The target was a putative methyltransferase from Alphaproteobacteria.

Target sequence: MGLYDDHAALWRALRSGDLIEKRWLDRFVAIARQAGPELLDLGCGTGEPIGRYLIERGCRITGVDGAAAQIETARLTFPEQVWITADMRDLPELGKFDGVLAWHSLFHLRPEDQRPLLARLGALCRPGAALMFTSGTSEGAEIGEFAGQPLYHGSLDKAEYRARLERAGFEVIAHQENDPACGGATVWLARKA

Starting nanobody (numbered sequentially, not by an antibody scheme): QVQLVESGGGLVQAGGSLRLSCAASGFIFNLRLGAWFRRAPGKEREFVAYIRLSTGDSEYTDSVKGRFTISRDHAKNTVSLQMNSLRPEDTAVYYCAKVSLYYGEMLVYWGQGTRVTVSA

Here is the predicted structure of the unmutated complex.
């Protein structure tokens, strides 16, 4: 067996791969833990790899995702955490958290749905809480692709994100566009005053 | 629809060098790897090298180790393959691949290929 097929070699590389989000997650946790261990993960998927990492760091997770199958998997894998099937545009009563994460989830909402959610994030955060989410780089929308299907990406411009975060009581700690070490992600990290 | 575009192919004498480059026409969500594959005449496409975009860690097929170097340029968002000490058996169409991961699914984007011919 001298040759690898195309997917086998690539899959082995991915399976042995790093948590590319680690650098940002460590910063997020450092802020959140000053307030406490309770984190909300909006668009949590199955809890892998991000939820697992946060749990290993001593955090308690409430995960929300619109996909029931993803939540079912998360419950089986991490039965001690809270997993909720819900639309992030219409969240149930959740209480308050020491950190809120929306990693690769917020930008799947239209700008008009992002705006009220940004205000709601302020209400979900305790004083000193961390907020971290990813976005696009300019106002607009584009259609990407995932598994042959269209995938919506919407964004506000950075001045509007900053203004709305400030209005919701957040201080922006970091904003980096198109981080090449993190899959090209545009990241916002903030702290609730 | 994201398209990958390879450049830098051509004709070169044995012992020579070429540098291949790969760029994407647009945004690729959650990009993890850059890679090169090749298809020699009459053969199936085979793995050449990959680079982990977050760390720069790389791996090569045995026949190119020590002669080929895969690299990344964060500022230009490109992946390159430096090919030194080229041999006639390196003659192939070289394909760039970029790999993303979403909800545990591997997505591979392929270029159309660039021809490399190594003459004796």
């Amino acid at each position: 067996m001298g040759l690898y097929d195309d997917h086998a070699a690539l899959w082995r590389a991915l399976r042995s791969g790093d948590l590319i989000e680690k650098r940002w997650l460590d910063r997020f946790v450092a802020i959140a833990r000053q307030a406490g261990p309770e984190l909300l993960d909006l668009g949590c998927g199955t809890g892998e790899p991000i939820g697992r990492y946060l749990i290993e760091r001593g955090c308690r997770i409430t995960g929300v995702d619109g996909a029931a199958a993803q939540i079912e998997t998360a419950r089986l894998t991490f039965p001690e955490q809270v997993w909720i099937t819900a639309d992030m545009r219409d969240l149930p009563e959740l209480g308050k958290f020491d950190g809120v994460l929306a990693w690769h989830s917020l930008f799947h909402l239209r700008p008009e749905d992002q705006r009220p959610l940004l205000a709601r994030l302020g209400a979900l955060c305790r004083p000193g809480a961390a907020l971290m989410f990813t976005s696009g780089t300019s106002e607009g929308a584009e259609i990407g692709e995932f598994a042959g299907q269209p995938l919506y990406h919407g964004s506000l411009d950075k001045a509007e994100y900053r203004a709305r975060l400030e209005r919701a009581g957040f201080e922006v700690i970091a904003h980096q566009e198109n981080d090449p070490a993190c899959g090209g992600a545009t990241v916002w990290l903030a702290r609730k005053a | 629809q994201v398209q990958l575009v390879e450049s830098g192919g051509g004709l070169v004498q044995a012992g020579g060098s070429l540098r291949l480059s790969c760029a994407a026409s647009g945004f690729i969500f959650n990009l993890r790897l850059g890679a090169w594959f090749r298809r020699a005449p009459g053969k199936e496409r085979e793995f050449v090298a990959y680079i982990r975009l977050s760390t720069g860690d790389s791996e090569y097929t045995d026949s190119v180790k020590g002669r080929f170097t895969i690299s990344r340029d964060h500022a230009k968002n490109t992946v390159s393959l430096q090919m030194n000490s080229l041999r006639p058996e390196d003659t192939a169409v070289y394909y760039c691949a970029k790999v993303s991961l979403y909800y545990g699914e591997m997505l591979v984007y392929w270029g159309q290929g660039t021809r490399v011919t190594v003459s004796a």

All structures and effects on binding were computed rather than measured.

Trial 1 made the substitution Arg32Trp in CDR1 of the starting nanobody, which had no reliably modelled position on the target and thus no assignable contacts. Computed binding went down. The variant could not be placed either, leaving the cause unclear.

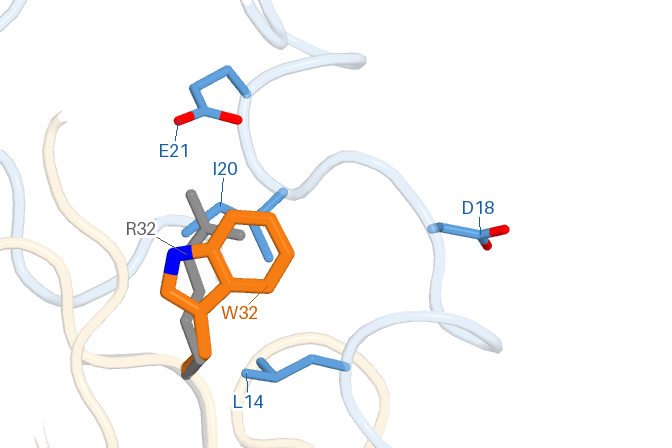
Arg32Trp, with the old side chain in gray, the new one in orange, and target Leu14, Asp18, Ile20 and Glu21 in blue. Here and below, any dashes link polar atoms that lie close in one sampled model; the text goes by what most predictions agree on, which may be fewer bonds.

Trial 2 tested Arg32Ile at the same position. Predicted affinity was lower, again without a dependable pose. Both replacements removed a positive charge, which may have mattered.

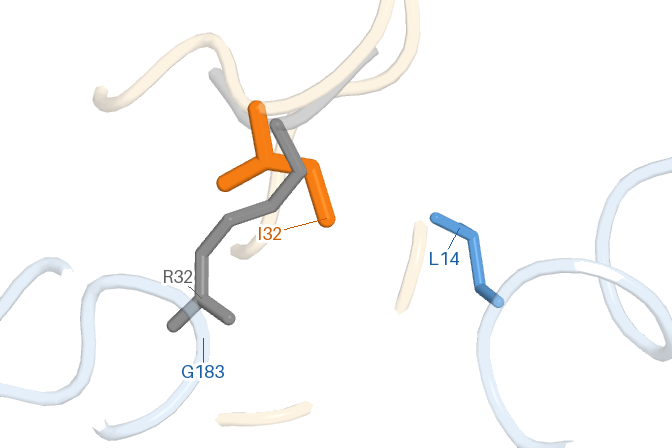
Arg32Ile with target Leu14 and Gly183.

Trial 3 combined Phe29Leu and Asn30Tyr in CDR1 with Leu107Val in CDR3. Computed binding was essentially unchanged, and the starting design remained the current lead. A defined pose did emerge: Leu29 lay against target Phe107 and His153, Tyr30 touched target His104 and Phe146 and hydrogen-bonded to His108, and Val107 met target Phe146 and Ala147. These contacts brought no net predicted benefit.

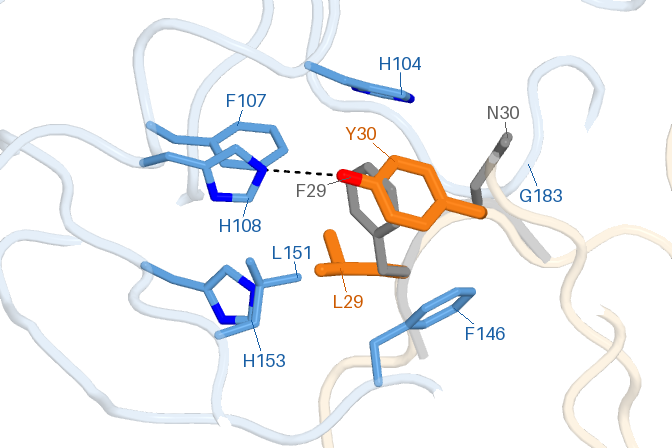
Phe29Leu and Asn30Tyr with target His104, Phe107, His108, Phe146 and His153.

Trial 4 introduced Leu31Ser into CDR1 of the starting design. The variant was a poorer predicted binder, and its placement was too uncertain to show why.

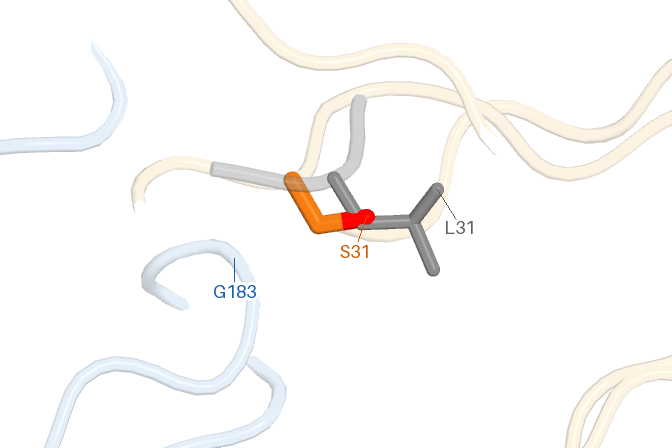
Leu31Ser with target Gly183.

Trial 5 joined Leu31Gln in CDR1 to Leu101Glu and Val108Met in CDR3. Computed binding went up sharply, and this design became the current lead. In its well-defined pose, Gln31 rested on target Gly183 with a hydrogen bond between their backbones, Met108 contacted target Leu10, and Glu101 had no lasting partner. Methionine plausibly suited the nonpolar helix surface, but no substitution could be credited individually.

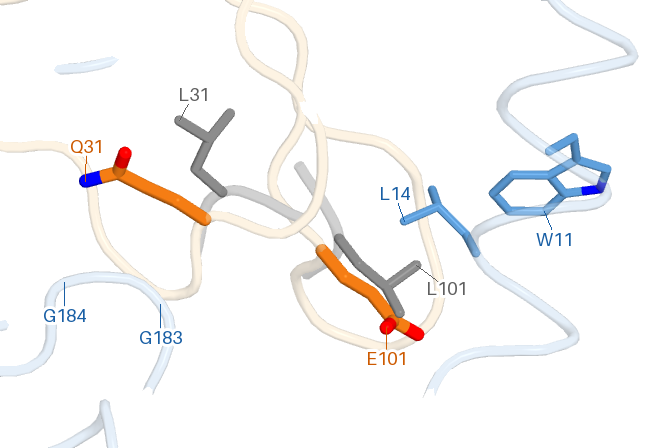
Leu31Gln and Leu101Glu with target Trp11, Leu14, Gly183 and Gly184.

Trial 6 made Phe29Ala in the new lead, where the CDR1 phenyl ring sat among target His104, Phe107, His108, Leu151 and His153. Predicted affinity was much lower. The nanobody lost its defined position, probably because a methyl group could not fill this largely aromatic pocket.

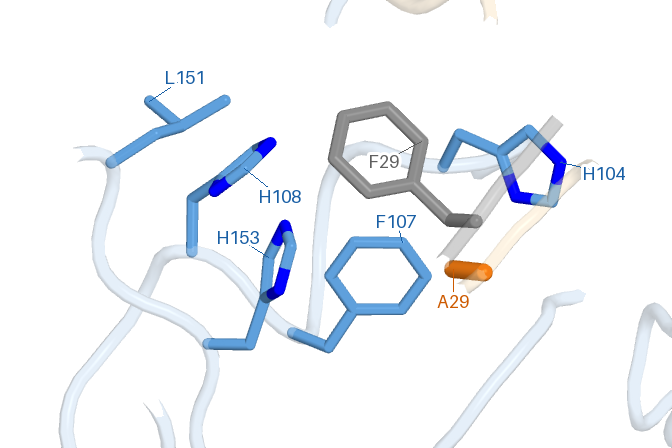
Phe29Ala with target His104, Phe107, His108, Leu151 and His153.

Trial 7 exchanged the same ring for an imidazole through Phe29His. This was predicted to impair binding severely. No reliable pose remained, suggesting that a smaller, more polar ring was an inadequate substitute.

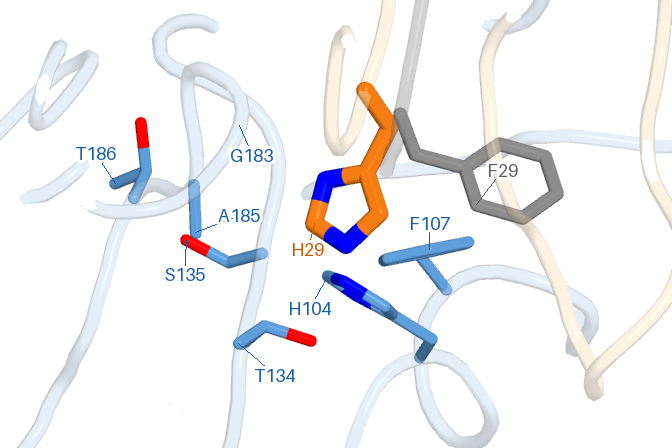
Phe29His with target His104, Phe107, Ser135 and Gly183.

Trial 8 placed an aliphatic side chain in that pocket with Phe29Leu. Computed binding went down steeply. Leu29 kept target His104 and Phe107 but did not reach His108, Leu151 or His153, and binder Gln1 and Phe27 lost their backbone hydrogen bonds to target Glu142. Together, the replacements in this lead implied that the pocket favored phenylalanine's size and flat shape as well as its hydrophobicity.

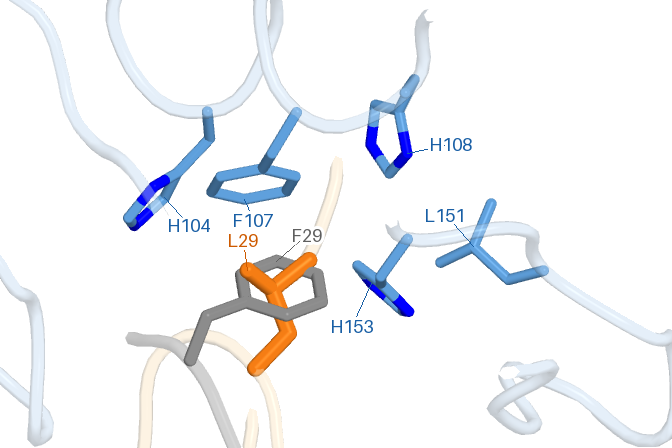
Phe29Leu with target His104, Phe107, His108, Leu151 and His153.

Trial 9 combined Leu33Tyr in CDR1 with Arg52Asn and Thr55Val in CDR2. Leu33 had lain against target Leu10, Ala13 and Leu14, while Thr55 had only grazed target Asp18. Arg52 had touched target Ala13 and hydrogen-bonded to its backbone and to Ser16. The result was a far poorer predicted binder. It adopted a different pose in which none of the new residues held a stable contact. Crowding by tyrosine or the shorter reach of asparagine may have dislodged it from the helix.

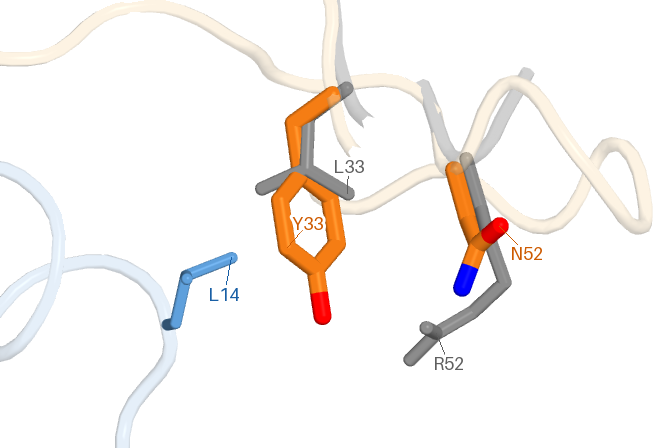
Leu33Tyr and Arg52Asn with target Leu14.

Trial 10 tested Tyr50Met in CDR2, where the tyrosine had covered target Ala9, Leu10 and Ala13. Predicted affinity was far lower, and the complex could no longer be modelled with confidence. A broad, rigid ring probably matched this alanine-rich helix face better than a flexible chain did.

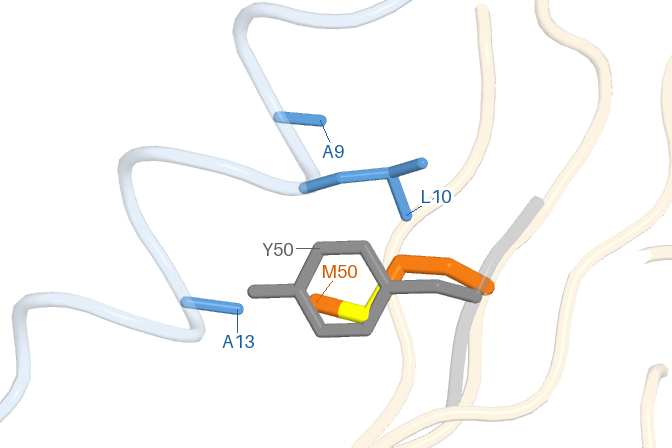
Tyr50Met with target Ala9, Leu10 and Ala13.

Trial 11 introduced Tyr102Asp in CDR3. The tyrosine had hydrogen-bonded to target His108 and nestled against it, Phe146 and Leu151. Computed binding went down greatly. The pose became uncertain, consistent with a short, charged side chain being ill-suited to a mostly nonpolar patch.

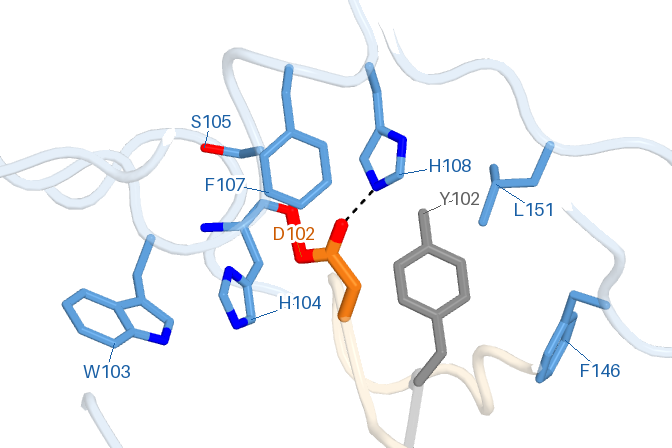
Tyr102Asp with target His104, Phe107, His108, Phe146 and Leu151.

Trial 12 changed the same tyrosine through Tyr102His. This substitution was predicted to impair binding strongly. The nanobody sat differently, with His102 hydrogen-bonding to target Glu142 and touching His153. The original site appeared to need tyrosine's length and surface, beyond simply a ring able to form hydrogen bonds.

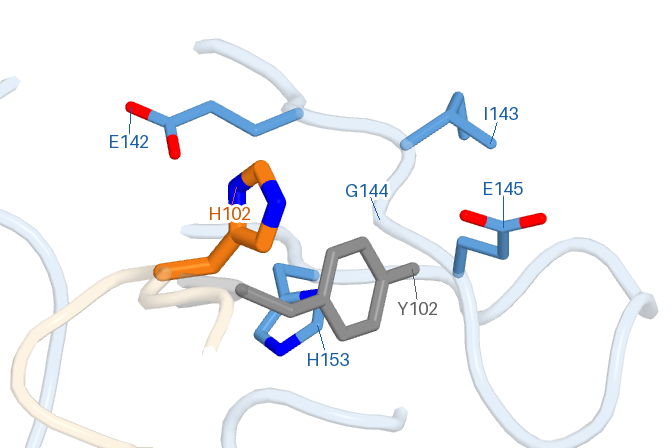
Tyr102His with target Glu142, Ile143, Glu145 and His153.

Trial 13 altered CDR1 with Phe27Leu, Asn30Tyr and Arg32Tyr. Phe27 had contacted target Phe107, Gly136 and His153, with a backbone hydrogen bond to Glu142, and Asn30 had touched target His104. Arg32 had lain along target Leu14 and Ile20, forming a salt bridge with Glu21 and a hydrogen bond to the Asp18 backbone. Predicted affinity was lower. In a shifted pose, Leu27 met target Gly136, Ser138, Gly140 and Ala141, Tyr30 met target His104 and Phe107, and Tyr32 kept only arginine's nonpolar contacts. Binder Ile28 gained hydrogen bonds to target Thr137, but binder Phe29 left target His104 and His108. The new loop contacts apparently did not offset the losses.

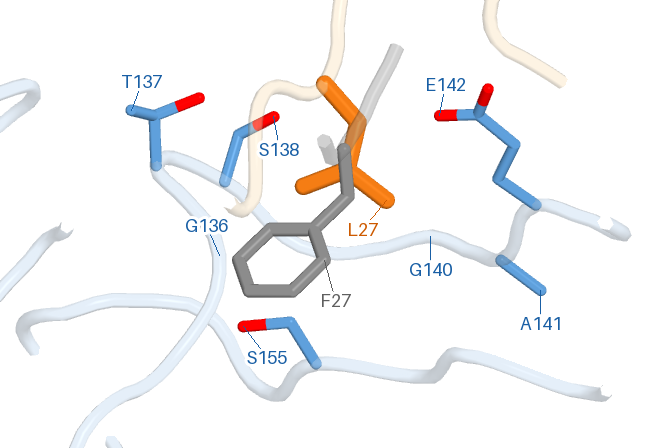
Phe27Leu with target Gly136, Thr137, Ser138, Gly140 and Ala141.

Trial 14 combined Thr55Ile, Tyr102Leu and Tyr103Ser. Thr55 had brushed target Asp18, Tyr102 had occupied the patch around target His108, and its CDR3 neighbor Tyr103 had touched target Gln70 and hydrogen-bonded to Asp65. The variant was a much poorer predicted binder and lacked a trustworthy pose. Given the earlier trials, losing Tyr102 might have sufficed, although its share was not isolated.

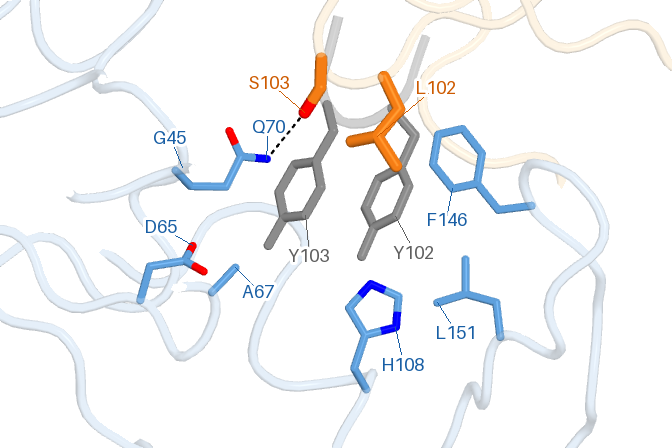
Tyr102Leu and Tyr103Ser with target Asp65, Gln70, His108, Phe146 and Leu151.

Trial 15 made Phe27Asn, Asn30Arg and Glu59Tyr. Phe27 had leaned on target Phe107, Gly136 and His153, Asn30 had met target His104, and Glu59 in CDR2 had formed a salt bridge with target Arg12. Computed binding went down drastically, and no clear placement survived. Lost aromatic packing, the lost charge pair and added bulk at position 30 could each have contributed.

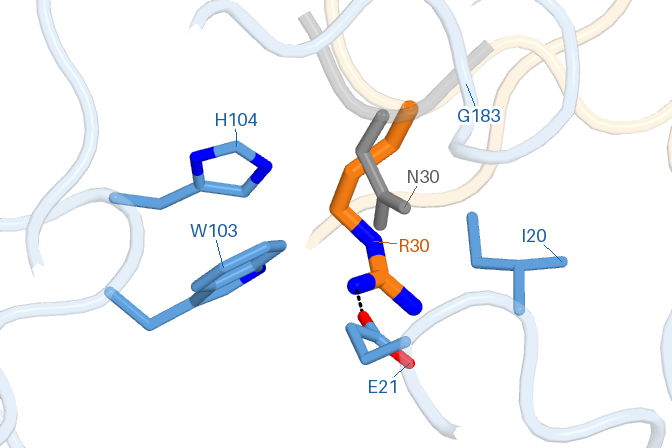
Asn30Arg with target Ile20, Glu21, Trp103 and His104.

Trial 16 tested Tyr103Arg, replacing the CDR3 residue that had touched target Gln70 and hydrogen-bonded to Asp65. Predicted affinity was higher, and the variant became the current lead. Arg103 formed a salt bridge with target Asp65. This charge pairing probably outweighed the loss of the Gln70 contact, of binder Gln1's hydrogen bond to target Glu142, and of binder Phe27's contact with target Gly136.

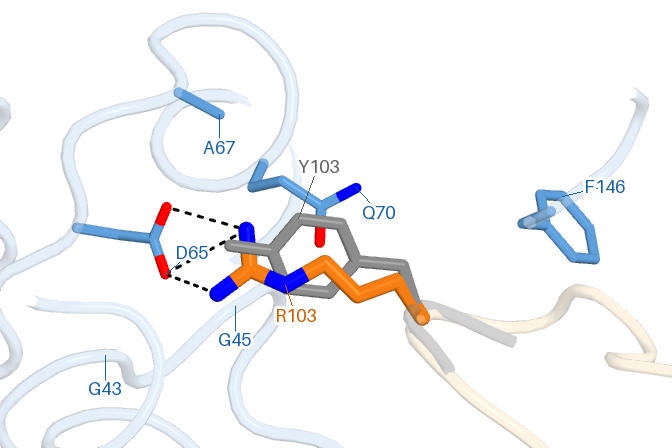
Tyr103Arg with target Gly45, Asp65, Ala67 and Gln70.

Trial 17 introduced Phe27His into this lead, where Phe27 rested on target Phe107 and His153 and made a backbone hydrogen bond to Glu142. The change was predicted to impair binding greatly. His27 only skimmed target Asn178 and Gly184. Despite new contacts elsewhere with target Leu10 and Ala181, binder Phe29 lost target His108 and Leu151, and binder Asn30 lost target His104. The phenyl ring at position 27 therefore seemed to help seat its CDR1 neighbors.

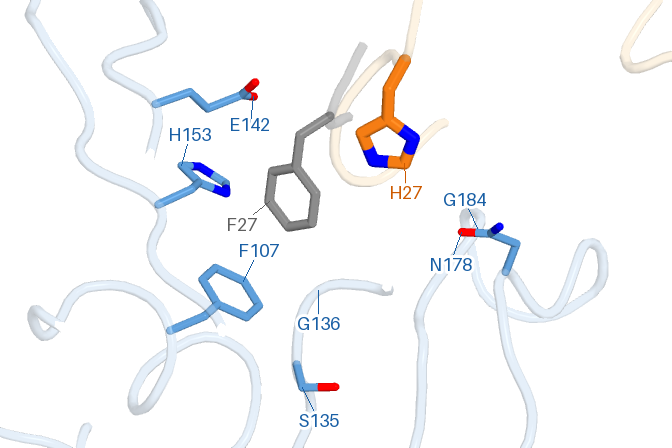
Phe27His with target Phe107, Glu142, His153, Asn178 and Gly184.

Trial 18 made Arg32Gln, where the arginine had lain along target Leu14 and Ile20 and paired with Glu21. Predicted affinity was much lower. Gln32 retained only target Leu14. Binder Gln1 and Phe27 picked up contacts around target Glu142, but binder Phe29 parted from target His108 and Leu151, and framework Arg45 lost its salt bridge to target Asp6. Arginine's long stem and positive tip probably both mattered, in keeping with every replacement tried here.

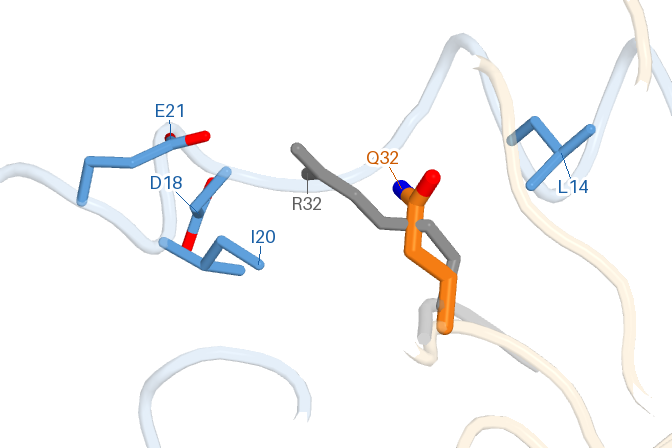
Arg32Gln with target Leu14, Asp18, Ile20 and Glu21.

The best design was that of trial 16, carrying Leu31Gln, Leu101Glu, Tyr103Arg and Val108Met. It was a far better predicted binder than the starting nanobody, with a confidently modelled interface.

Final sequence: QVQLVESGGGLVQAGGSLRLSCAASGFIFNQRLGAWFRRAPGKEREFVAYIRLSTGDSEYTDSVKGRFTISRDHAKNTVSLQMNSLRPEDTAVYYCAKVSEYRGEMLMYWGQGTRVTVSA

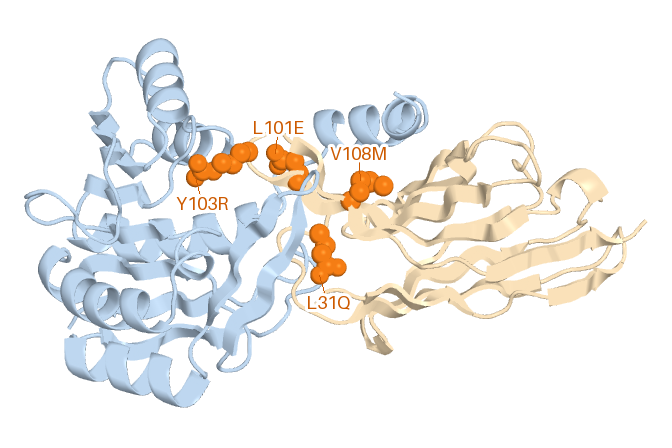
The final complex, with the target in pale blue, the binder in pale orange and the side chains that differ from the start as orange spheres.

Overall, the predictions favored large aromatic side chains against the target surface formed by Phe107, His108, Leu151 and His153: phenylalanine at binder positions 27 and 29, and a hydrogen-bonding tyrosine at 102. Along the target helix bearing Leu10, Ala13 and Leu14, they favored hydrophobic cover from binder Tyr50, accompanied by Leu33, Phe37, Met106 and Met108, whose separate contributions were untested. They also favored complementary charges, with binder Arg32 facing target Glu21 and binder Arg103 facing target Asp65. Binder Arg45 and Glu59 supplied further modelled salt bridges, and binder Gln31 a backbone link to target Gly183. The predictions argued against trading the key aromatic residues for histidine or smaller or aliphatic side chains, and against removing the positive charge at position 32.